The target was an SRPBCC domain-containing protein from Maritimibacter.

Target sequence: MTEPLVSAATLIETNANACYEAFADPTQMCRFWFPRSTGRLETGARVSWFLSDASDAIEIPVRVISAVSGTEIVLDWGDPDAPTRVTFNFEDRDGQTVIRITETGHAGSGDEKLATVLDSQGGFNQLVIAAKAWLEHGVAVDIVSAHVT

Starting minibinder sequence: DDEDEREARRLLRQIRRLVRRYDLLPYMRRRAAARARGDYAEVARLYARLSYQQRWAVRRIASLWRRYRRVVRRMQRRR

Predicted structure:
Amino acid sequence: MTEPLVSAATLIETNANACYEAFADPTQMCRFWFPRSTGRLETGARVSWFLSDASDAIEIPVRVISAVSGTEIVLDWGDPDAPTRVTFNFEDRDGQTVIRITETGHAGSGDEKLATVLDSQGGFNQLVIAAKAWLEHGVAVDIVSAHVT
Amino acid sequence: DDEDEREARRLLRQIRRLVRRYDLLPYMRRRAAARARGDYAEVARLYARLSYQQRWAVRRIASLWRRYRRVVRRMQRRR
């Protein structure tokens, strides 16, 4: 039985290094994804992402496994005892970039695992479009703090 | 020991704070009832209706609960 794979991708009309930096550089990432971060994504770094600027905001621990400038970021995030692995790939396509984000390693079973996987799939699809808006047009689309039921 | 007991209390306080802050008690009660009758489709629907922040809070609570159980098991082994 194949483990579920979350996968989201889009074509961005700019170079791979710019796309990489949008995620690695917290001054950019915080404009279109999580509103607060404790640091840059560098190989071996341990940073935290926060769902809001509130002092009691939920903290998401992030451990950067590898970060290859302009090419790839691999990180573990979420529960330190059962993280999922997220890979960001930045593939040059004639001066443009395919950003591809995958996530694996979801714990649990049954309907709860399925719900978590589907939630991540939806979230990463929103993310690639928010990144596109930021990188191509400088528009900060709020996908985390504006999320409502 | 005293350190384990303090950690267990700290973890429970964090869990209770998240439940209150994100208004999760109704969700938790309904989820527990659905699980007890084997209605796992309803479990999924209850989770899907949570806000994005509530979903992350639920994941954080699950993590804290796992750590709490480990601390309690450690304390029980020392008795």
């Amino acid at each position: 039985m194949t483990e579920p794979l979350v996968s989201a991708a889009t074509l961005i009309e700019t170079n791979a290094n710019a796309c990489y930096e949008a995620f690695a550089d917290p001054t950019q990432m915080c404009r279109f994804w999580f509103p607060r971060s404790t640091g840059r994504l560098e190989t071996g770094a341990r940073v935290s992402w926060f769902l809001s600027d509130a002092s009691d905001a939920i903290e998401i621990p992030v451990r950067v496994i590898s970060a290859v400038s302009g090419t790839e970021i691999v990180l573990d995030w979420g529960d330190p005892d059962a993280p999922t692995r997220v890979t960001f790939n930045f593939e040059d396509r004639d001066g443009q970039t395919v950003i591809r984000i995958t996530e694996t390693g979801h714990a649990g079973s049954g309907d709860e695992k399925l719900a978590t996987v589907l939630d991540s799939q939806g979230g990463f699809n929103q993310l690639v479009i928010a990144a596109k808006a930021w990188l191509e047009h400088g528009v900060a689309v709020d996908i985390v703090s504006a999320h409502v039921t | 020991d005293d350190e384990d007991e303090r950690e267990a209390r700290r973890l429970l306080r964090q869990i209770r704070r998240l439940v209150r802050r994100y208004d999760l008690l109704p969700y938790m009660r309904r989820r527990a009832a659905a699980r007890a009758r084997g209605d796992y489709a309803e479990v999924a629907r209850l989770y899907a209706r949570l806000s994005y922040q509530q979903r992350w809070a639920v994941r954080r609570i699950a993590s804290l609960w796992r750590r709490y159980r480990r601390v309690v098991r450690r304390m029980q082994r020392r008795r």

Every structure and effect reported here came from a computational prediction of the interface, not from measurement.

The first step, Tyr22Lys in helix 1 of the binder, was predicted to bind worse than the starting design. The tyrosine ring had rested against Ile58 of the target, whereas the lysine variant could not be placed on the target with confidence. A flexible, charged side chain was probably a poor substitute for a ring beside this hydrophobic residue. The starting sequence remained the working design.

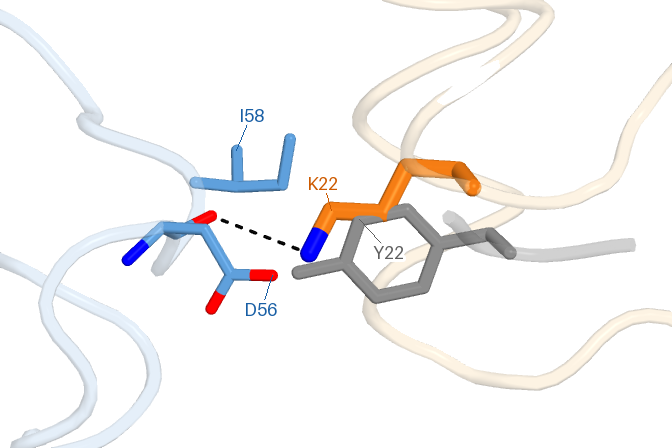
Tyr22Lys is shown with the old side chain in gray, the new one in orange, and target residues Asp56 and Ile58 in blue. Each close-up shows one of several predicted models, with close polar atoms joined by dashes; the discussion ignores those that don't recur across predictions.

Tyr22Ser, at the same position, was also disfavored by the calculation and was discarded. Again, no reliable model of the complex emerged. Serine retained a hydroxyl group but had little surface with which to cover the target's Ile58. Taken together, the two substitutions suggested that the bulky ring was the useful part of the tyrosine.

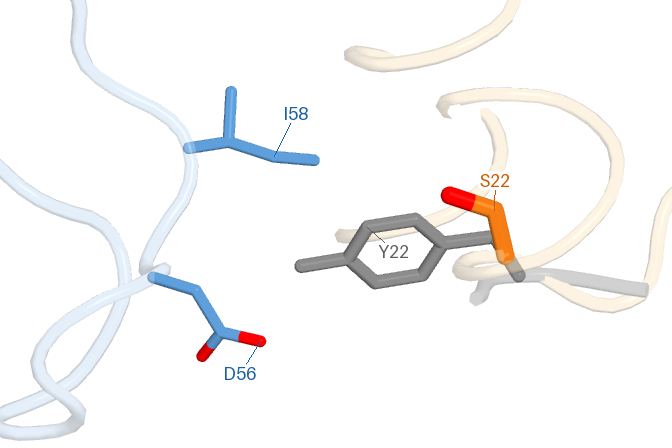
Tyr22Ser is shown with target residues Asp56 and Ile58.

With Ala62Trp, in helix 4, predicted affinity increased greatly. The alanine had made no consistent contact, but the tryptophan lay against Glu112, Ala115 and Thr116 on a helix of the target. Its broad indole ring plausibly covered nonpolar surface that a methyl group could not reach. Elsewhere, binder Val43 met target Asp111, binder Tyr47 gained a hydrogen bond to target Asp119, and binder Tyr22 gained one to the backbone of target Asp56, while binder Arg21 lost its salt bridge to that aspartate. This variant became the working design.

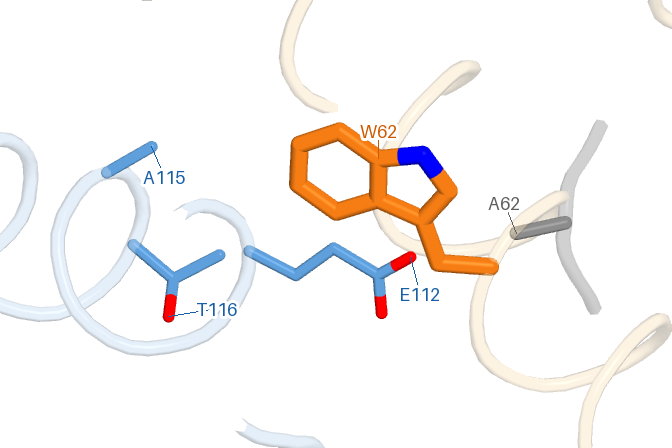
Ala62Trp is shown with target residues Glu112, Ala115 and Thr116.

Arg60Met, also in helix 4, was predicted to be tolerated, with no clear advantage. The arginine had only grazed target Asp79. Methionine settled against that residue, and binder Arg67 formed a salt bridge with it. These added contacts did not translate into a predicted gain, and the working design kept Arg60.

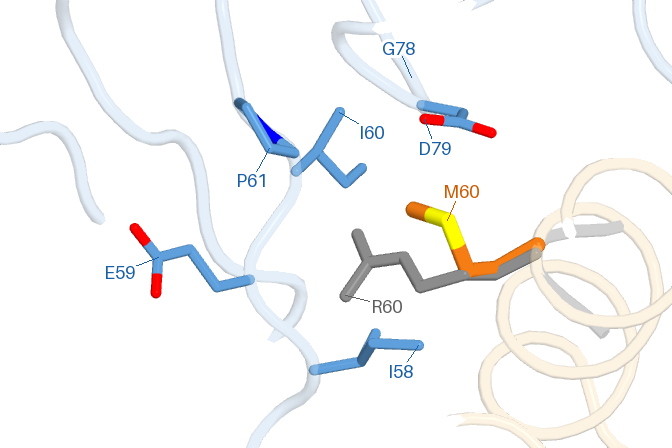
Arg60Met is shown with target residues Ile58 to Pro61, Gly78 and Asp79.

In helix 1, Arg21Lys left predicted affinity about the same. Arginine had lain against target Asp56 and donated a hydrogen bond to the backbone of target Ser55, while the shorter lysine only brushed Asp56. These contacts with the target loop therefore seemed to contribute little. The mutation was not adopted.

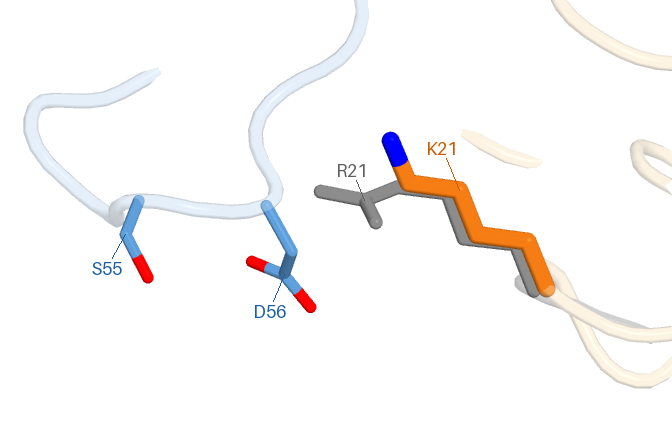
Arg21Lys is shown with target residues Ser55 and Asp56.

The Trp62Tyr variant was predicted to bind far worse. Tyrosine still reached Glu112 of the target but no longer engaged Ala115 or Thr116, and the return of the salt bridge between binder Arg21 and target Asp56 did not compensate. Aromatic character alone appeared insufficient, with the larger fused ring needed to span this stretch of the target helix. Trp62 was retained.

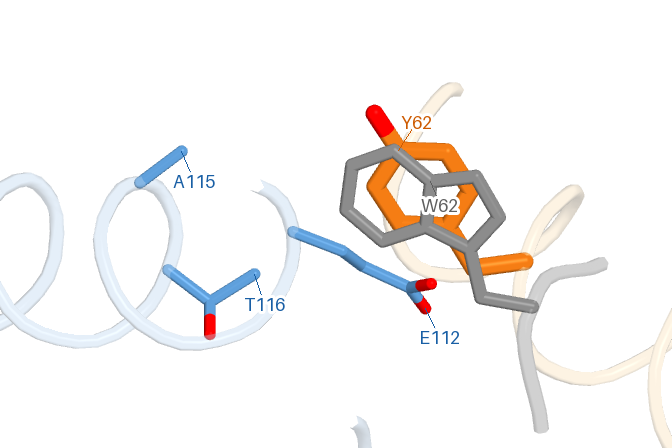
Trp62Tyr is shown with target residues Glu112, Ala115 and Thr116.

The calculation neither favored nor disfavored Tyr52Asn in helix 4. Tyrosine had nestled among Leu51, Val144 and His147 of the target. Asparagine stayed in contact with Leu51 and His147 and formed a hydrogen bond to the backbone of Val144. Either the new bond offset the lost packing or the full ring was not needed here. The working design was left unchanged.

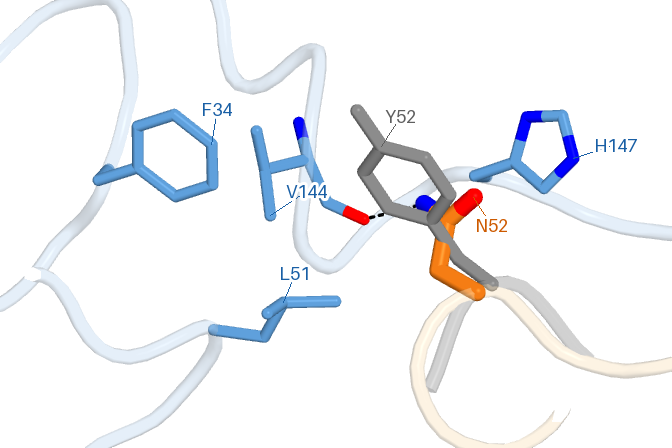
Tyr52Asn is shown with target residues Phe34, Leu51, Val144 and His147.

The next step combined Ser63Asn and Leu64Arg in helix 4, and the pair was predicted to be advantageous. Asparagine preserved the hydrogen bond that serine had made to target Asp79, while its packing shifted from that residue to target Ala82. Leucine had scarcely reached Asp79, whereas arginine formed salt bridges with both Asp79 and Asp81 of the target. Nearby, binder Trp56 came against target Gly78 and binder Arg60 hydrogen-bonded to that glycine's backbone, although binder Tyr22 lost its bond to the backbone of target Asp56.

A positive charge beside an acidic loop offered a reasonable explanation, but neither mutation was examined alone, so the gain could be assigned only to the pair. Both were carried forward with Trp62 in the working design.

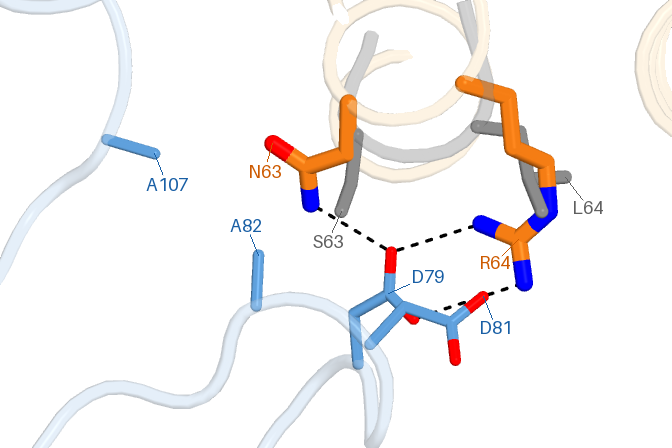
Ser63Asn and Leu64Arg are shown with target residues Asp79, Asp81, Ala82 and Ala107.

With Arg55Asn, in helix 4, predicted affinity decreased. The salt bridge to target Asp119 gave way to a hydrogen bond, and binder Trp62 lost contact with target Ala115. A short, neutral amide was probably a weaker partner for the carboxylate than a long, charged side chain, and the disturbance of the tryptophan may have added to the cost. Arg55 stayed in place.

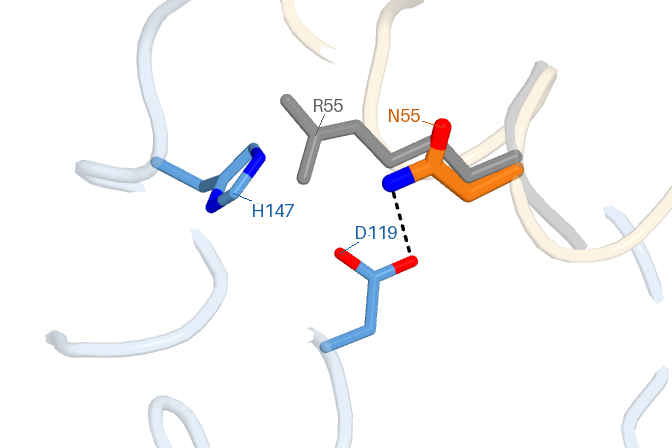
Arg55Asn is shown with target residues Asp119 and His147.

Arg21Lys was then introduced into the updated working design and was again predicted to be tolerated. In this background the arginine simply leaned on target Asp56, and lysine made no lasting contact. The result reinforced the view that this contact was peripheral, and the mutation was not kept.

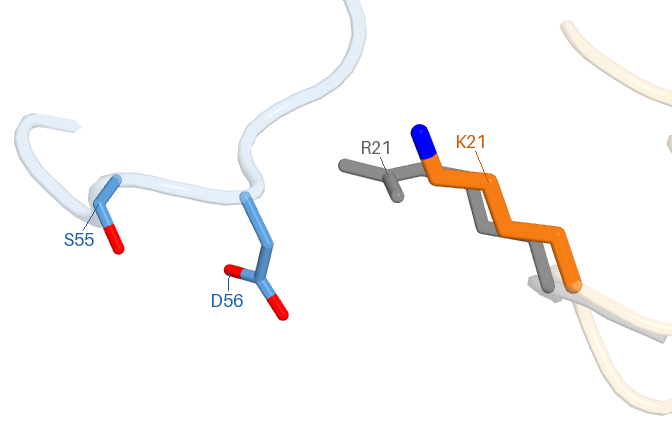
Arg21Lys is shown beside Ser55 and Asp56 of the target.

Tyr40Thr, in helix 3, gave a variant predicted to bind about as well as the working design. The ring had rested on target Asp111, with which the smaller threonine made no stable contact. Binder residues Arg31, Arg35 and Val43 also engaged that aspartate in the working design, which may have made the tyrosine redundant. The change was not carried forward.

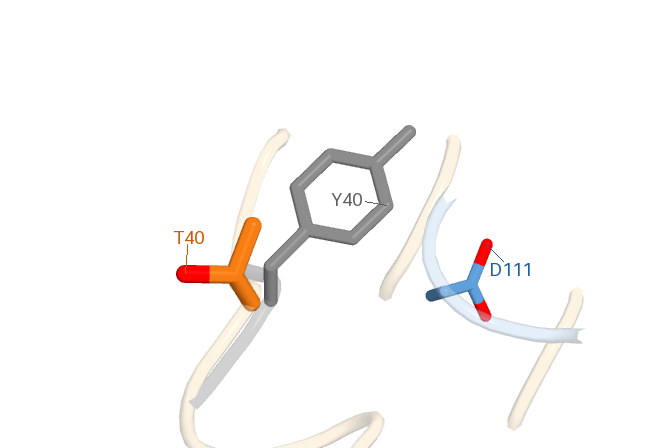
Tyr40Thr is shown with target residue Asp111.

Gln53Glu, in helix 4, had no appreciable effect on predicted affinity. Glutamate kept both the packing against target Ile58 and a hydrogen bond to its backbone, but lost the contact with target Ala57. Binder Arg21 gained a hydrogen bond to the backbone of target Asp56, while binder Trp56 lost touch with Ile58. The similar shapes of glutamine and glutamate may explain why an extra negative charge was accommodated on so acidic a target. Gln53 was retained.

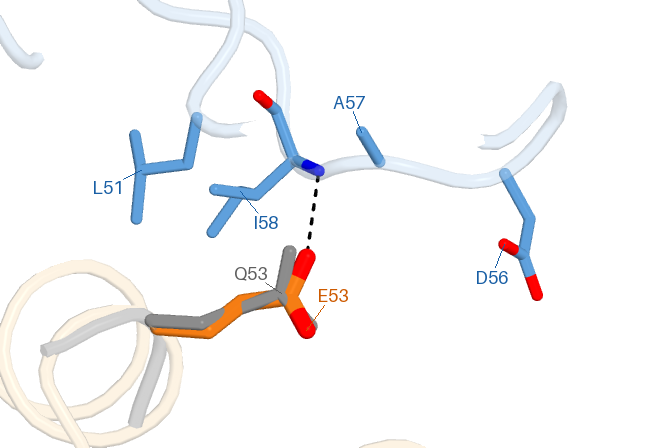
Gln53Glu is shown with target residues Leu51, Asp56, Ala57 and Ile58.

Tyr47Phe, in helix 3, was neutral in the calculation. Removing the hydroxyl eliminated the hydrogen bond to target Asp119, but the ring still lay against Ala115 and Asp119 of the target, and binder Arg55 gained packing against the aspartate. The hydroxyl thus appeared dispensable when the ring remained. The working design kept its tyrosine.

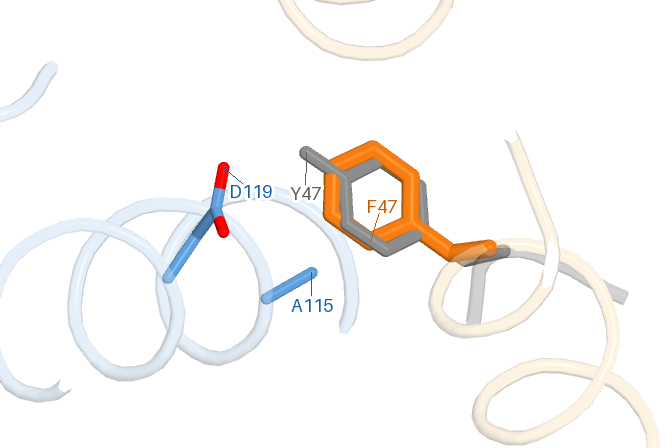
Tyr47Phe is shown with target residues Ala115 and Asp119.

Tyr52Val was predicted to be tolerated but brought no gain, and it was not adopted. Valine maintained contact with Leu51 and His147 of the target while giving up Val144. Since both a polar and a nonpolar side chain of modest size could replace the ring, binder position 52 seemed permissive.

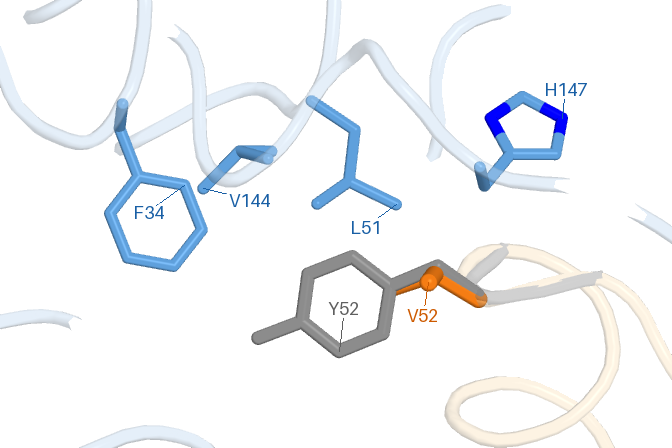
Tyr52Val is shown with target residues Phe34, Leu51, Val144 and His147.

Trp62Ala, which restored the starting residue, was predicted to be damaging. In place of the indole's contacts with Glu112, Ala115 and Thr116 of the target, alanine made only a glancing approach to Glu112. Binder Tyr47 also lost its packing against target Asp119. The surface covered by tryptophan apparently still mattered with Asn63 and Arg64 present in the binder, and Trp62 was kept.

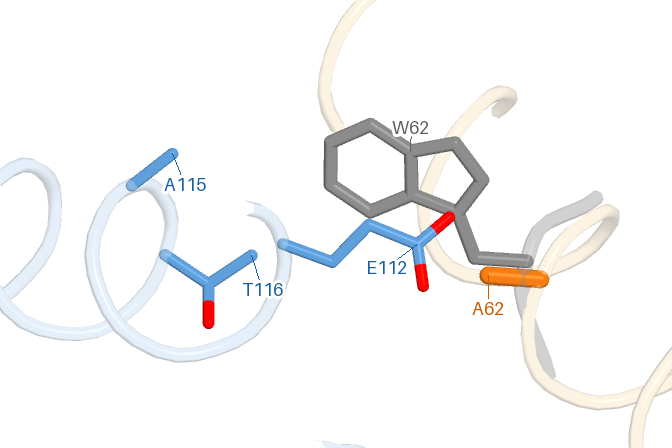
Trp62Ala is shown with target residues Glu112, Ala115 and Thr116.

Arg35Ser in helix 2 and Arg60Gln in helix 4 were made in one step, and the resulting variant was predicted to bind worse. Serine offered nothing in place of the salt bridge to target Asp111. Arg60 had lain against Ile58 and Asp79 of the target and hydrogen-bonded to its backbone at Glu59 and Gly78, whereas glutamine only skimmed this region. Binder Arg31 and Arg64 lost their salt bridges to target Glu112 and Asp81, respectively, and binder Trp56 parted from Gly78, although binder Asn63 gained packing against Asp79.

Removing positive charge opposite an acidic surface was a plausible cause, but the two mutations could not be separated. The earlier tolerance of Arg60Met did not settle the matter, because that arginine had then been only loosely engaged. Neither mutation was kept.

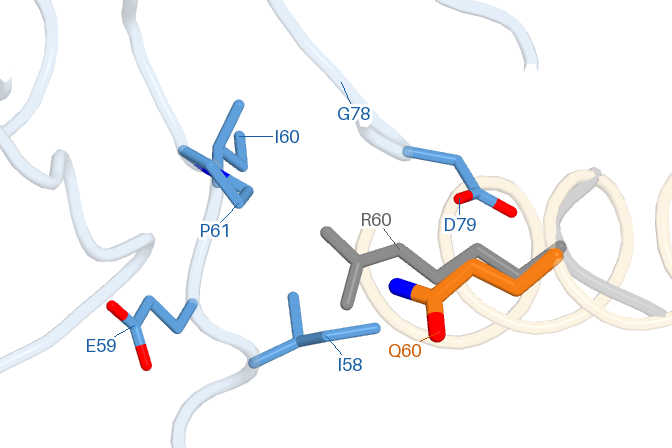
Arg60Gln is shown with target residues Ile58 to Pro61, Gly78 and Asp79.

Asp23Gly in a binder loop, together with Ala41Pro in helix 3, left predicted affinity essentially unchanged. Neither position had a persistent contact with the target before or after mutation. Glycine can loosen a backbone and proline can disrupt a helix, so a neutral prediction for the interface did not establish that the binder's stability was unaffected. The pair was not adopted.

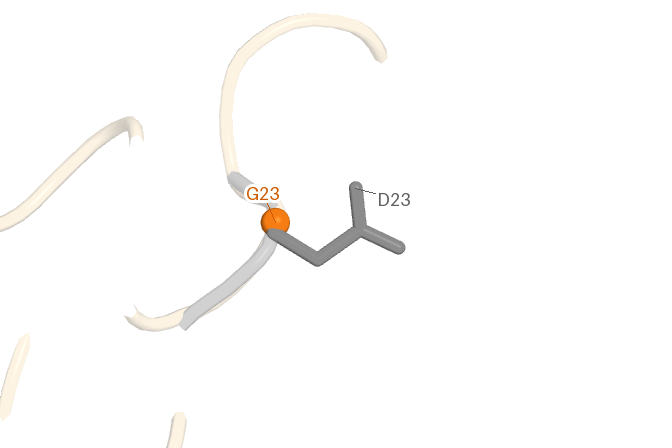
Asp23Gly is shown, with no target residue near enough to be drawn.

Arg59Gly, in helix 4, was strongly disfavored by the calculation. The arginine had rested against target Thr116 in the working design, and the glycine variant yielded no dependable binding arrangement. That lost contact alone did not readily explain so large an effect. Glycine may also have weakened the helix that carried much of the interface, and it removed a positive charge, but these possibilities were not distinguished. Arg59 was retained.

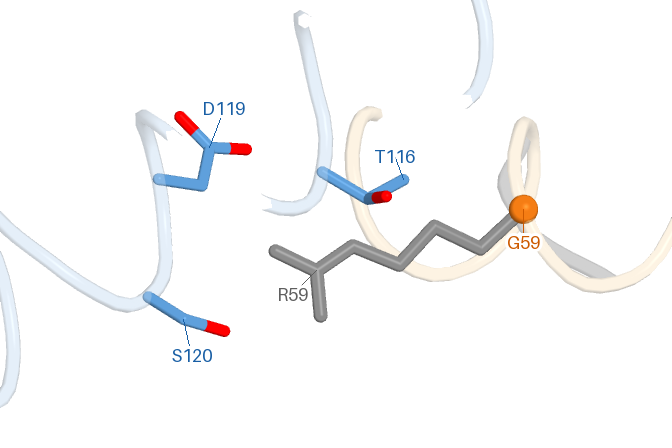
Arg59Gly is shown laid onto the earlier design's pose, with target residues Thr116, Asp119 and Ser120.

The best design overall carried Ala62Trp, Ser63Asn and Leu64Arg. It was predicted to bind far better than the starting design, and its interface was modelled with confidence.

Final minibinder sequence: DDEDEREARRLLRQIRRLVRRYDLLPYMRRRAAARARGDYAEVARLYARLSYQQRWAVRRIWNRWRRYRRVVRRMQRRR

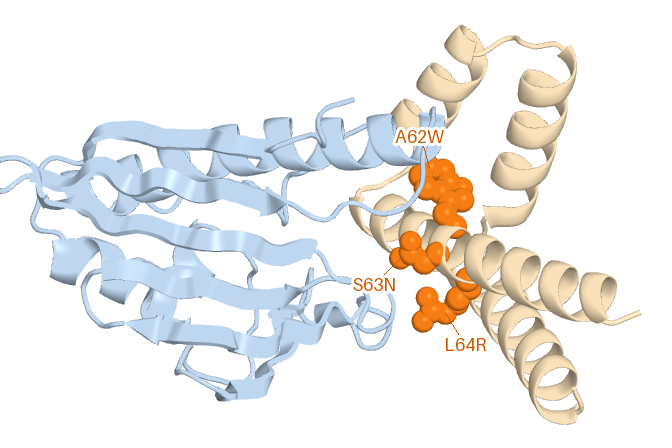
The whole final complex is shown with the target in pale blue, the binder in pale orange, and the side chains that differ from the start as orange spheres.

Overall, the predictions favored a binder that placed large rings on the target's nonpolar patches and arginines beside its acidic residues, mostly from helix 4. The clearest preference was for tryptophan at binder position 62, across target Glu112, Ala115 and Thr116. Tyrosine was preferred at position 22, against target Ile58, and arginine at positions 55 and 59, beside target Asp119 and Thr116. Binder Asn63 and Arg64 were favored as a pair at the target loop containing Asp79 and Asp81. Binder Trp56 sat among Leu51, Ile58, Ile60 and Trp77 of the target and looked central, although it was never mutated.

The calculation allowed more freedom at binder positions 21, 40 and 52, and accepted phenylalanine at 47 and glutamate at 53, without favoring any of these changes. It disfavored lysine or serine at 22, tyrosine or alanine at 62, asparagine at 55, glycine at 59, and the joint removal of the arginines at 35 and 60.